# Side-chain changes in a minibinder against a DUF3299 protein

A loop tyrosine, held between two helices of the starting binder, marked this site on the DUF3299 domain-containing protein from a Saprospiraceae bacterium. The 94-residue minibinder also laid its third helix across a tryptophan and two adjacent phenylalanines of the target. Every structure and outcome here was predicted, and none was measured.

Target sequence: MLFLISFTRSNPLCDHTTKNVLFQPDHIVHSHYFENVENGYIPTLTLHNQQLKIKDTINWKILNQLEYKEQEHDAYGTVMMPVFSKEVKAFDKKRVVIKGYILPVDRKTYALSKNVYAACFFCGKAGPETVMGLTFKESPGRIKMDTYATISGILKINGTDVEDWMYSLTDVEIIHMKE

Starting binder: MTVLEQLTELQRQVETSDDVDGIIEAFKALLKEEAKKVKNPVIKNEILMLKKEFILGAWEISDLADSGDPENQEKARAMLFGYISATYDFFARL

Here is the predicted structure of the unmutated complex.
Amino acid sequence: MLFLISFTRSNPLCDHTTKNVLFQPDHIVHSHYFENVENGYIPTLTLHNQQLKIKDTINWKILNQLEYKEQEHDAYGTVMMPVFSKEVKAFDKKRVVIKGYILPVDRKTYALSKNVYAACFFCGKAGPETVMGLTFKESPGRIKMDTYATISGILKINGTDVEDWMYSLTDVEIIHMKE
Amino acid sequence: MTVLEQLTELQRQVETSDDVDGIIEAFKALLKEEAKKVKNPVIKNEILMLKKEFILGAWEISDLADSGDPENQEKARAMLFGYISATYDFFARL
Repeated sequence: MLFLISFTRSNPLCDHTTKNVLFQPDHIVHSHYFENVENGYIPTLTLHNQQLKIKDTINWKILNQLEYKEQEHDAYGTVMMPVFSKEVKAFDKKRVVIKGYILPVDRKTYALSKNVYAACFFCGKAGPETVMGLTFKESPGRIKMDTYATISGILKINGTDVEDWMYSLTDVEIIHMKE
Repeated sequence: MTVLEQLTELQRQVETSDDVDGIIEAFKALLKEEAKKVKNPVIKNEILMLKKEFILGAWEISDLADSGDPENQEKARAMLFGYISATYDFFARL
């Protein structure tokens, strides 16, 4: 209970972060996949992933279905780790589709976020369940911070290693990228 | 040195040092070591969360600092100073 309050806290850390200008990087954005959206239908779900089905789609509401419990860690002692819902566990190790903002972490490593980076991660309004580590199947080139995209990848959940992201996708492919 | 004194020193280095990547690594290392020292598991996880959140921005800071453009270099230092200052305020309230 107290741990959940800490994750959703409105705190002065956010106020200080918002007072210091956080700039989105001026990076060259390369779209590796472009698909037409016609009459509210996105045909990209039918092209390269052999008609990815609606049942393979996850969203941030589903990913928010978690509780926390104490675990012992060799290096850190007692830490709070997520306990995932049955629905989330059912997607573990399966190829899923999700939408979000792509954030570069380094030249080869990216994250997917529910929120734009400029929404101030230090505000306490964005918890660890709102971010996924991404490992692309093939390097996507440079992607501009906060590029909104639909991606597919193999979901990995992590309830045991406090040093790793609780959610990640491997073998990631971009289905559609919004300019 | 206390965590607040170490953070103050990192702030000074942001304004005086050419080694932005060294400051980034020192800041990440500081957060890791403080997480090990703190016994309260809620506070420990908040420190580890600050470190993870900083990692999301650290590449951009490094790229801007390496750009050769003084305006981008100032942006990088402002971003880095902001993360360190927000972290100072977190520890100052413990």

Each variant made one change to the running best, initially the starting binder.

## 1. Methionine in place of Lys36

Binder Lys36, in helix 2, lay against target Tyr76. Carrying methionine, the binder was predicted to attach about as firmly, and the change was dropped. Methionine met the same ring, suggesting that this contact needed no charge.

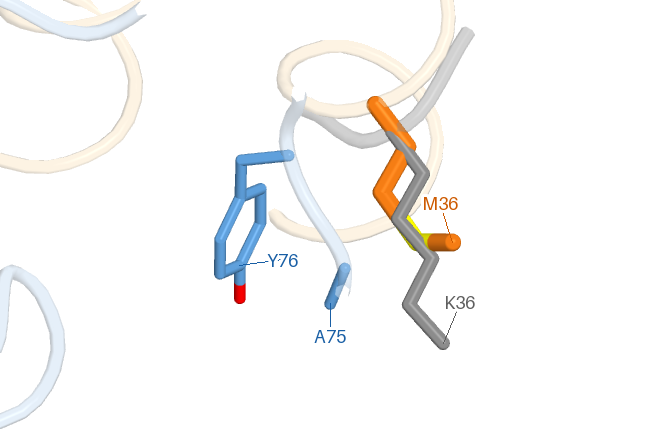
Methionine (orange) in place of Lys36 (gray), with target Ala75 and Tyr76 (blue). These views use one predicted model apiece and draw its polar contacts as dashes; a bond that most other predictions lack is treated as absent in the text.

## 2. Isoleucine in place of Glu60

Binder Glu60, in helix 3, touched target Met145. Put simply, isoleucine left the modelled grip much as before, and glutamate stayed. Isoleucine reached target Tyr117 as well as Met145, without evident benefit.

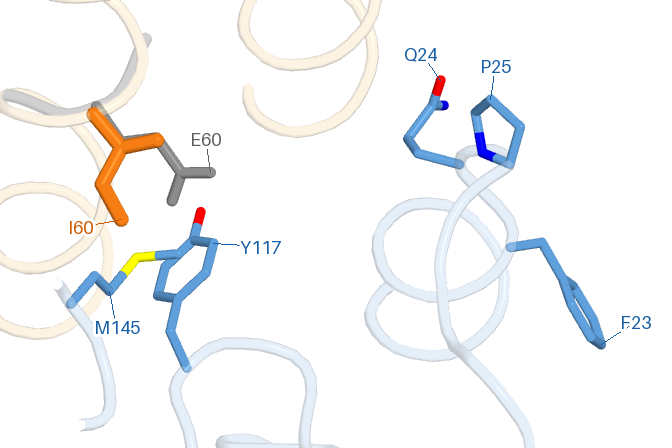
Isoleucine in place of Glu60, with target Tyr117 and Met145.

## 3. Leucine in place of Ala86

Binder Ala86, in helix 4, rested against target Leu13. The leucine variant was computed to bind about the same and was set aside. The larger side chain met target Asn11 and Phe122 instead, perhaps an even trade.

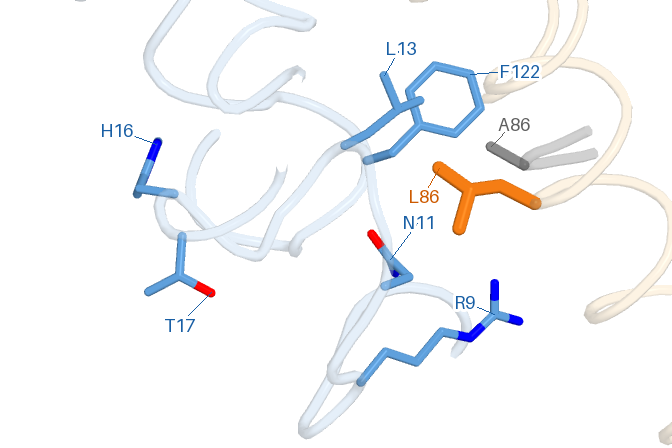
Leucine in place of Ala86, with target Asn11, Leu13 and Phe122.

## 4. Phenylalanine in place of Trp59

Binder Trp59, in helix 3, covered the target loop from Pro104 to Arg107. With phenylalanine, the binder was predicted to attach more firmly and became the running best. The smaller ring kept those contacts, while the binder shifted and its Leu56 reached target Leu103. A compact ring may have let the helix settle better.

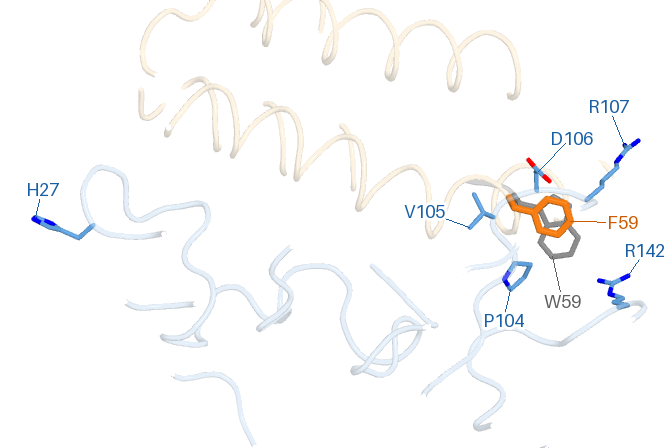
Phenylalanine in place of Trp59, with target Pro104 through Arg107.

## 5. Alanine in place of Tyr83

Binder Tyr83, in helix 4, hydrogen-bonded to target Tyr117 and touched Phe121 and Phe122. Alanine made the binder stick more tightly in the prediction and was carried forward. The hydrogen bond went, but both phenylalanines stayed in contact as the binder moved. The tyrosine's bulk may have cost more than its bond supplied.

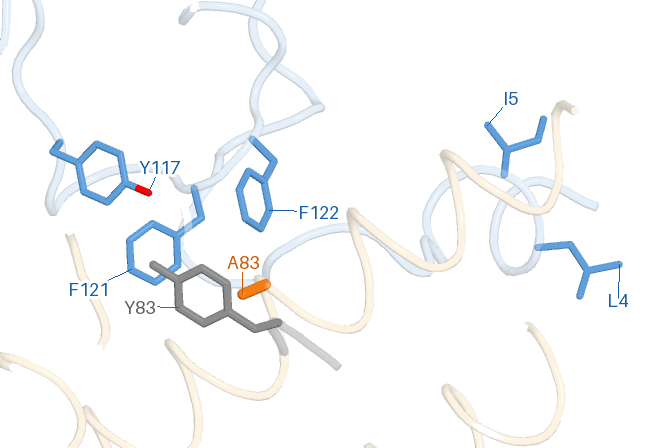
Alanine in place of Tyr83, with target Tyr117, Phe121 and Phe122.

## 6. Arginine in place of Phe59

Binder Phe59 lay along target Pro104 through Arg107. The arginine variant was expected to bind worse, so phenylalanine remained. Arginine kept those partners and hydrogen-bonded to the Asp106 backbone, but binder Ala83 lost target Phe121. A flexible, charged side chain probably seated the helix less well than a compact ring.

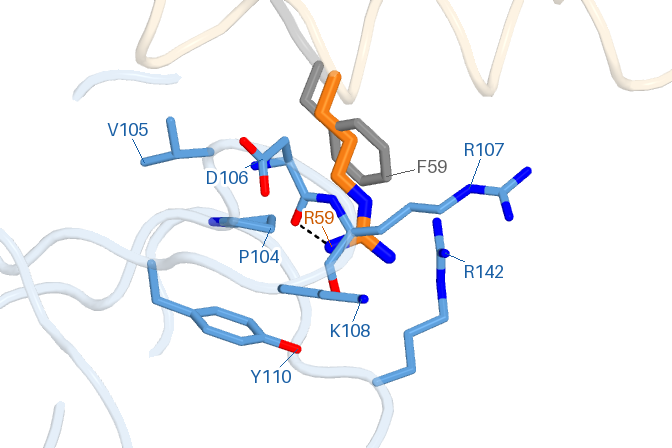
Arginine in place of Phe59, with target Pro104 through Arg107.

## 7. Isoleucine in place of Met49

Binder Met49, in helix 3, touched target Gly127 and Pro128. Carrying isoleucine, the binder attached with similar predicted firmness, and methionine stayed. The branched side chain reached only Pro128, and binder Asn45 lost its hydrogen bond to target Met80. The contacts did not explain why these losses were tolerated.

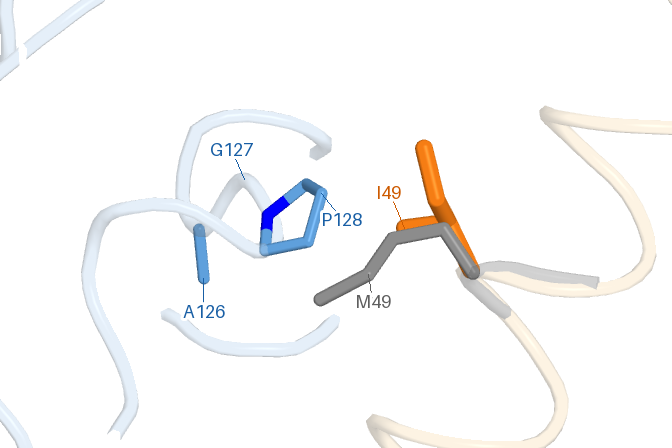
Isoleucine in place of Met49, with target Ala126, Gly127 and Pro128.

## 8. Phenylalanine in place of Pro41

Binder Pro41, early in helix 3, nestled against target Thr78, Val79 and Met80. Phenylalanine loosened the modelled grip and was dropped. The ring gained target Glu70 but lost Val79 as the binder shifted, suggesting a poorer fit against this strand.

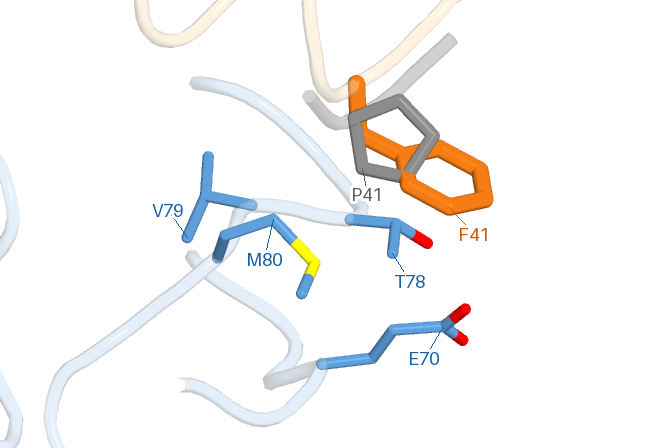
Phenylalanine in place of Pro41, with target Glu70, Thr78, Val79 and Met80.

## 9. Glutamate in place of Met79

Binder Met79, in helix 4, only grazed target Phe121. The glutamate variant was computed to bind about the same and was not kept. Glutamate merely brushed target Leu13, so the position seemed peripheral, although nearby contacts rearranged.

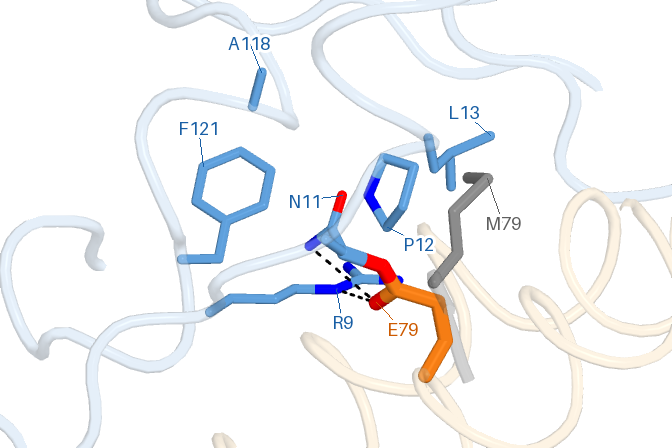
Glutamate in place of Met79, with target Leu13 and Phe121.

## 10. Phenylalanine in place of Glu53

Binder Glu53, midway along helix 3, touched target Tyr117 and Phe122, and its backbone hydrogen-bonded to Tyr117. With phenylalanine, the binder was predicted to attach about as firmly, and glutamate stayed. The ring met target Phe121, Ala126, Gly127, Val131 and Trp165 instead, possibly just offsetting the lost interactions.

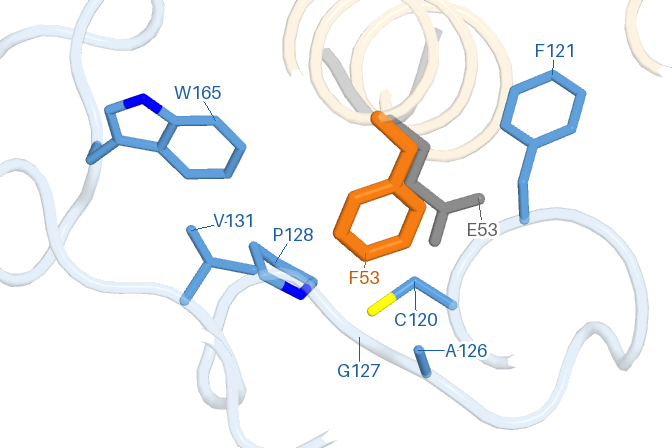
Phenylalanine in place of Glu53, with target Phe121, Ala126, Val131 and Trp165.

## 11. Leucine in place of Pro41

Binder Pro41 sat against the target strand from Thr78 to Met80. Put simply, leucine made the binder stick less tightly in the model, and proline remained. Leucine kept those partners and added Glu70, but binder Leu48 lost target Val162. Since both replacements fared worse, proline's small, rigid ring probably suited the start of this helix.

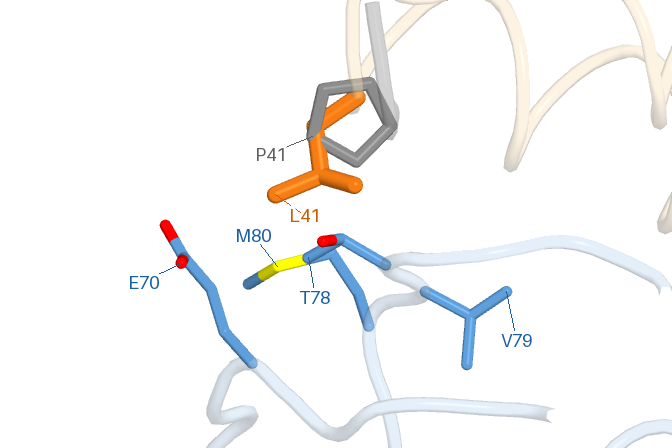
Leucine in place of Pro41, with target Glu70, Thr78, Val79 and Met80.

## 12. Isoleucine in place of Asn45

Binder Asn45, in helix 3, touched target Val79 and Met80 and hydrogen-bonded to the Met80 backbone. The isoleucine variant was expected to bind worse and was set aside. Only the Val79 contact survived. The likely cost was the amide, since a hydrocarbon cannot hydrogen-bond to exposed backbone.

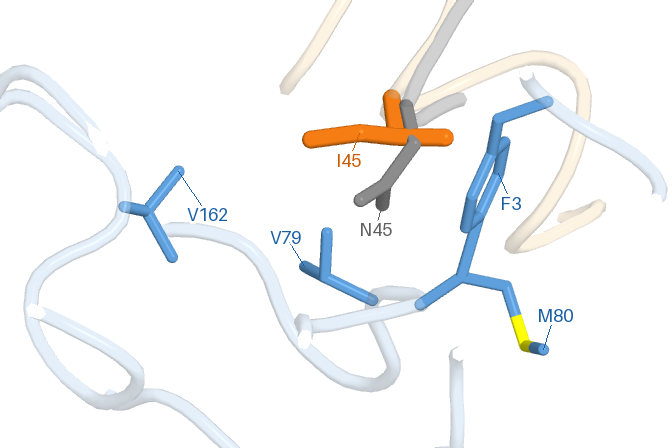
Isoleucine in place of Asn45, with target Val79 and Met80.

## 13. Phenylalanine in place of Leu56

Binder Leu56, in helix 3, sat among target Leu103, Tyr117, Val131 and Trp165. Carrying phenylalanine, the binder was predicted to attach far less firmly, so leucine stayed. The ring added target Val105, Ala111 and Phe121, but the binder shifted and its Glu53 lost the backbone bond to Tyr117. The extra contacts may have reflected crowding in a pocket that leucine already filled.

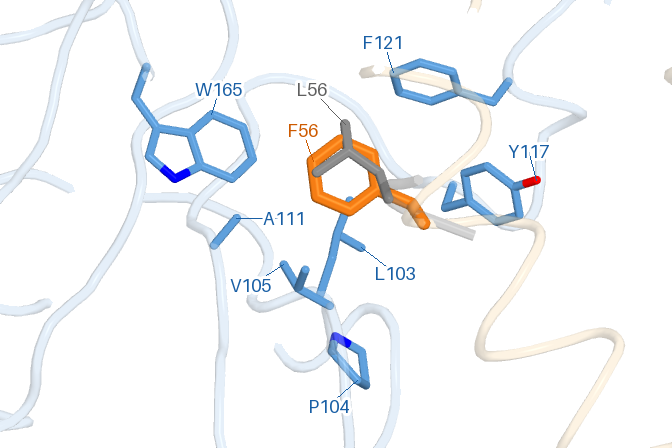
Phenylalanine in place of Leu56, with target Leu103, Tyr117, Phe121 and Trp165.

## 14. Arginine in place of Leu48

Binder Leu48, in helix 3, bridged target Tyr76 and Val162. Arginine greatly weakened the modelled grip and was dropped. It only skimmed those residues, and binder Ala35 and Lys36 came away from Tyr76. A charge here probably disrupted the nonpolar cluster around the tyrosine.

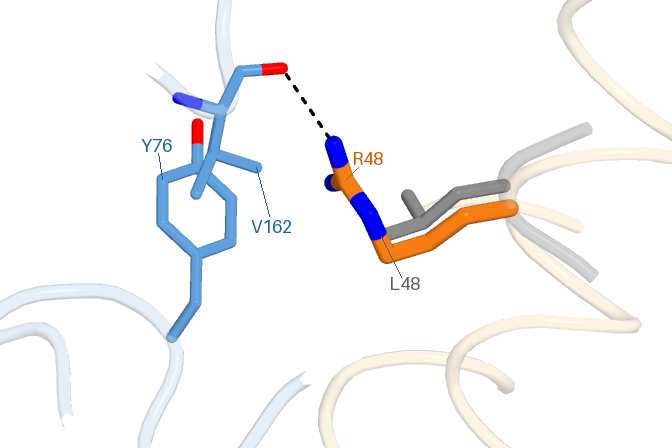
Arginine in place of Leu48, with target Tyr76 and Val162.

## 15. Isoleucine in place of Phe54

Binder Phe54, in helix 3, leaned on target Phe122. The isoleucine variant was computed to bind far better and became the running best. Isoleucine kept that contact, while binder Met49 reached target Ala126 and binder Glu53 gained a hydrogen bond to the Phe122 backbone. Less bulk apparently let the helix fit this loop more closely.

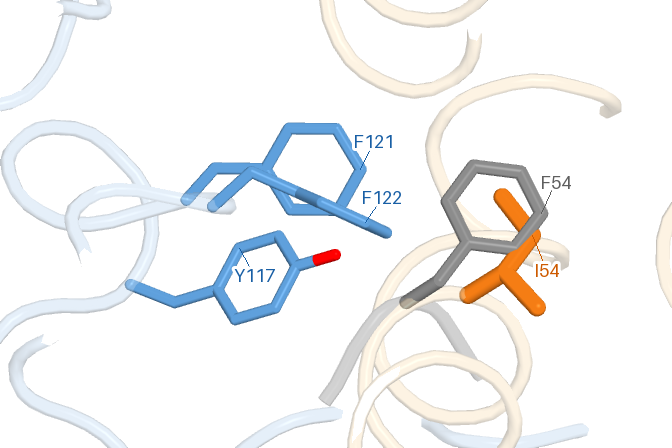
Isoleucine in place of Phe54, with target Tyr117, Phe121 and Phe122.

## 16. Glutamine in place of Lys36

Binder Lys36 still flanked target Tyr76. With glutamine, the binder was predicted to attach about as firmly, and lysine stayed. Like methionine, glutamine preserved the contact, suggesting that various long side chains could serve.

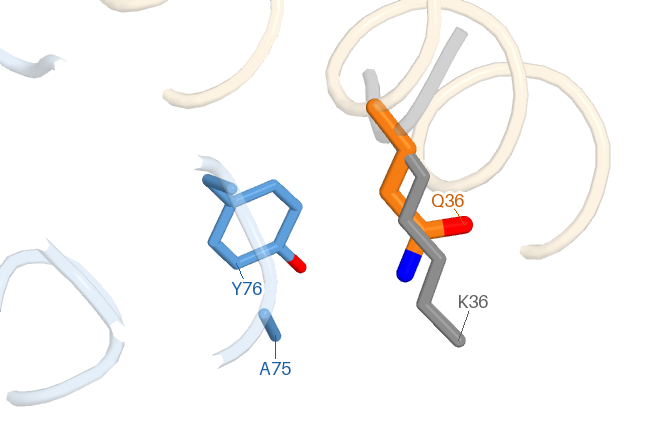
Glutamine in place of Lys36, with target Ala75 and Tyr76.

## 17. Phenylalanine in place of Glu53, alongside Ile54

Binder Glu53 now touched target Phe122 and Ala126, with hydrogen bonds to Tyr117 and the Phe122 backbone. Phenylalanine made this binder stick less tightly in the prediction and was dropped. It met target Phe121 and Ala126 and kept the backbone bond to Tyr117, but lost the bond to Phe122, which also parted from binder Ile54. That bond was absent when this change proved neutral, so glutamate probably had more to lose now.

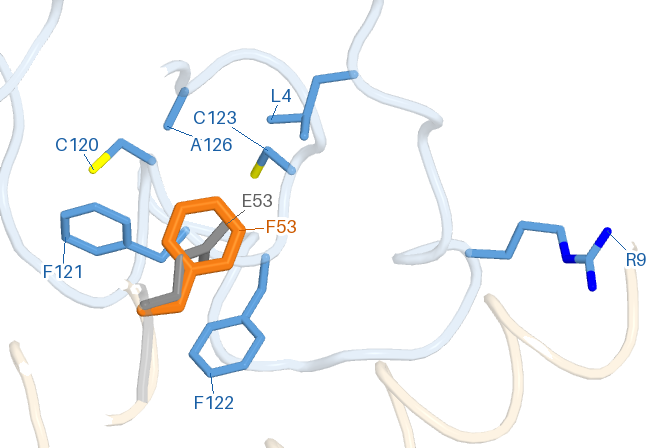
Phenylalanine in place of Glu53, with target Phe121, Phe122 and Ala126.

## 18. Alanine in place of Ile61

Binder Ile61, in helix 3, made glancing contact with target Phe121. The alanine variant was expected to bind worse, and isoleucine remained. Alanine rested against Phe121, but hydrogen bonds from binder Glu53 to target Phe122 and from binder Gly57 to target Tyr117 disappeared. Isoleucine may have supported that arrangement indirectly.

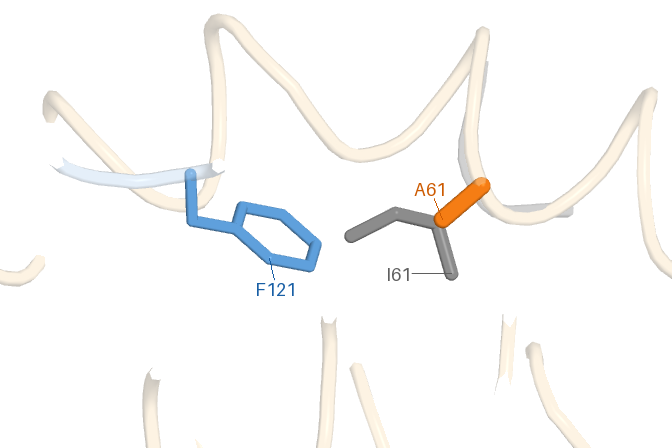
Alanine in place of Ile61, with target Phe121.

## The overall best and what this target wants

The best design came from variant 15, with phenylalanine in place of Trp59, alanine in place of Tyr83 and isoleucine in place of Phe54. It was predicted to bind far better than the start, with a confidently modelled interface.

Final binder: MTVLEQLTELQRQVETSDDVDGIIEAFKALLKEEAKKVKNPVIKNEILMLKKEIILGAFEISDLADSGDPENQEKARAMLFGAISATYDFFARL

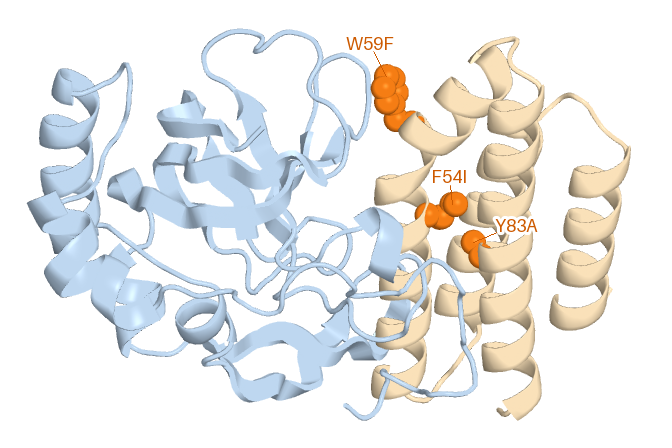
The final complex, with the target pale blue, the binder pale orange and the side chains that differ from the start as orange spheres.

The predictions favored an interface carried by binder helix 3 and its moderately sized nonpolar side chains: Leu48 against target Tyr76 and Val162, Ile54 against target Phe122, Leu56 beside target Trp165, and Phe59 along the target's Pro104 loop. They also favored binder Pro41, Ile61 and a small Ala83, with polar Asn45 and Glu53 bonding to the target backbone at Met80 and Phe122. Binder positions 36, 49, 60, 79 and 86 tolerated the changes tried.

The predictions argued against arginine at binder positions 48 and 59, added bulk at 41 and 56, and nonpolar replacements for Asn45 or, in the final setting, Glu53. Fit seemed to matter more than added contact: every predicted gain came from a smaller side chain that kept its nonpolar contacts, though alanine at 61 showed that trimming did not always help.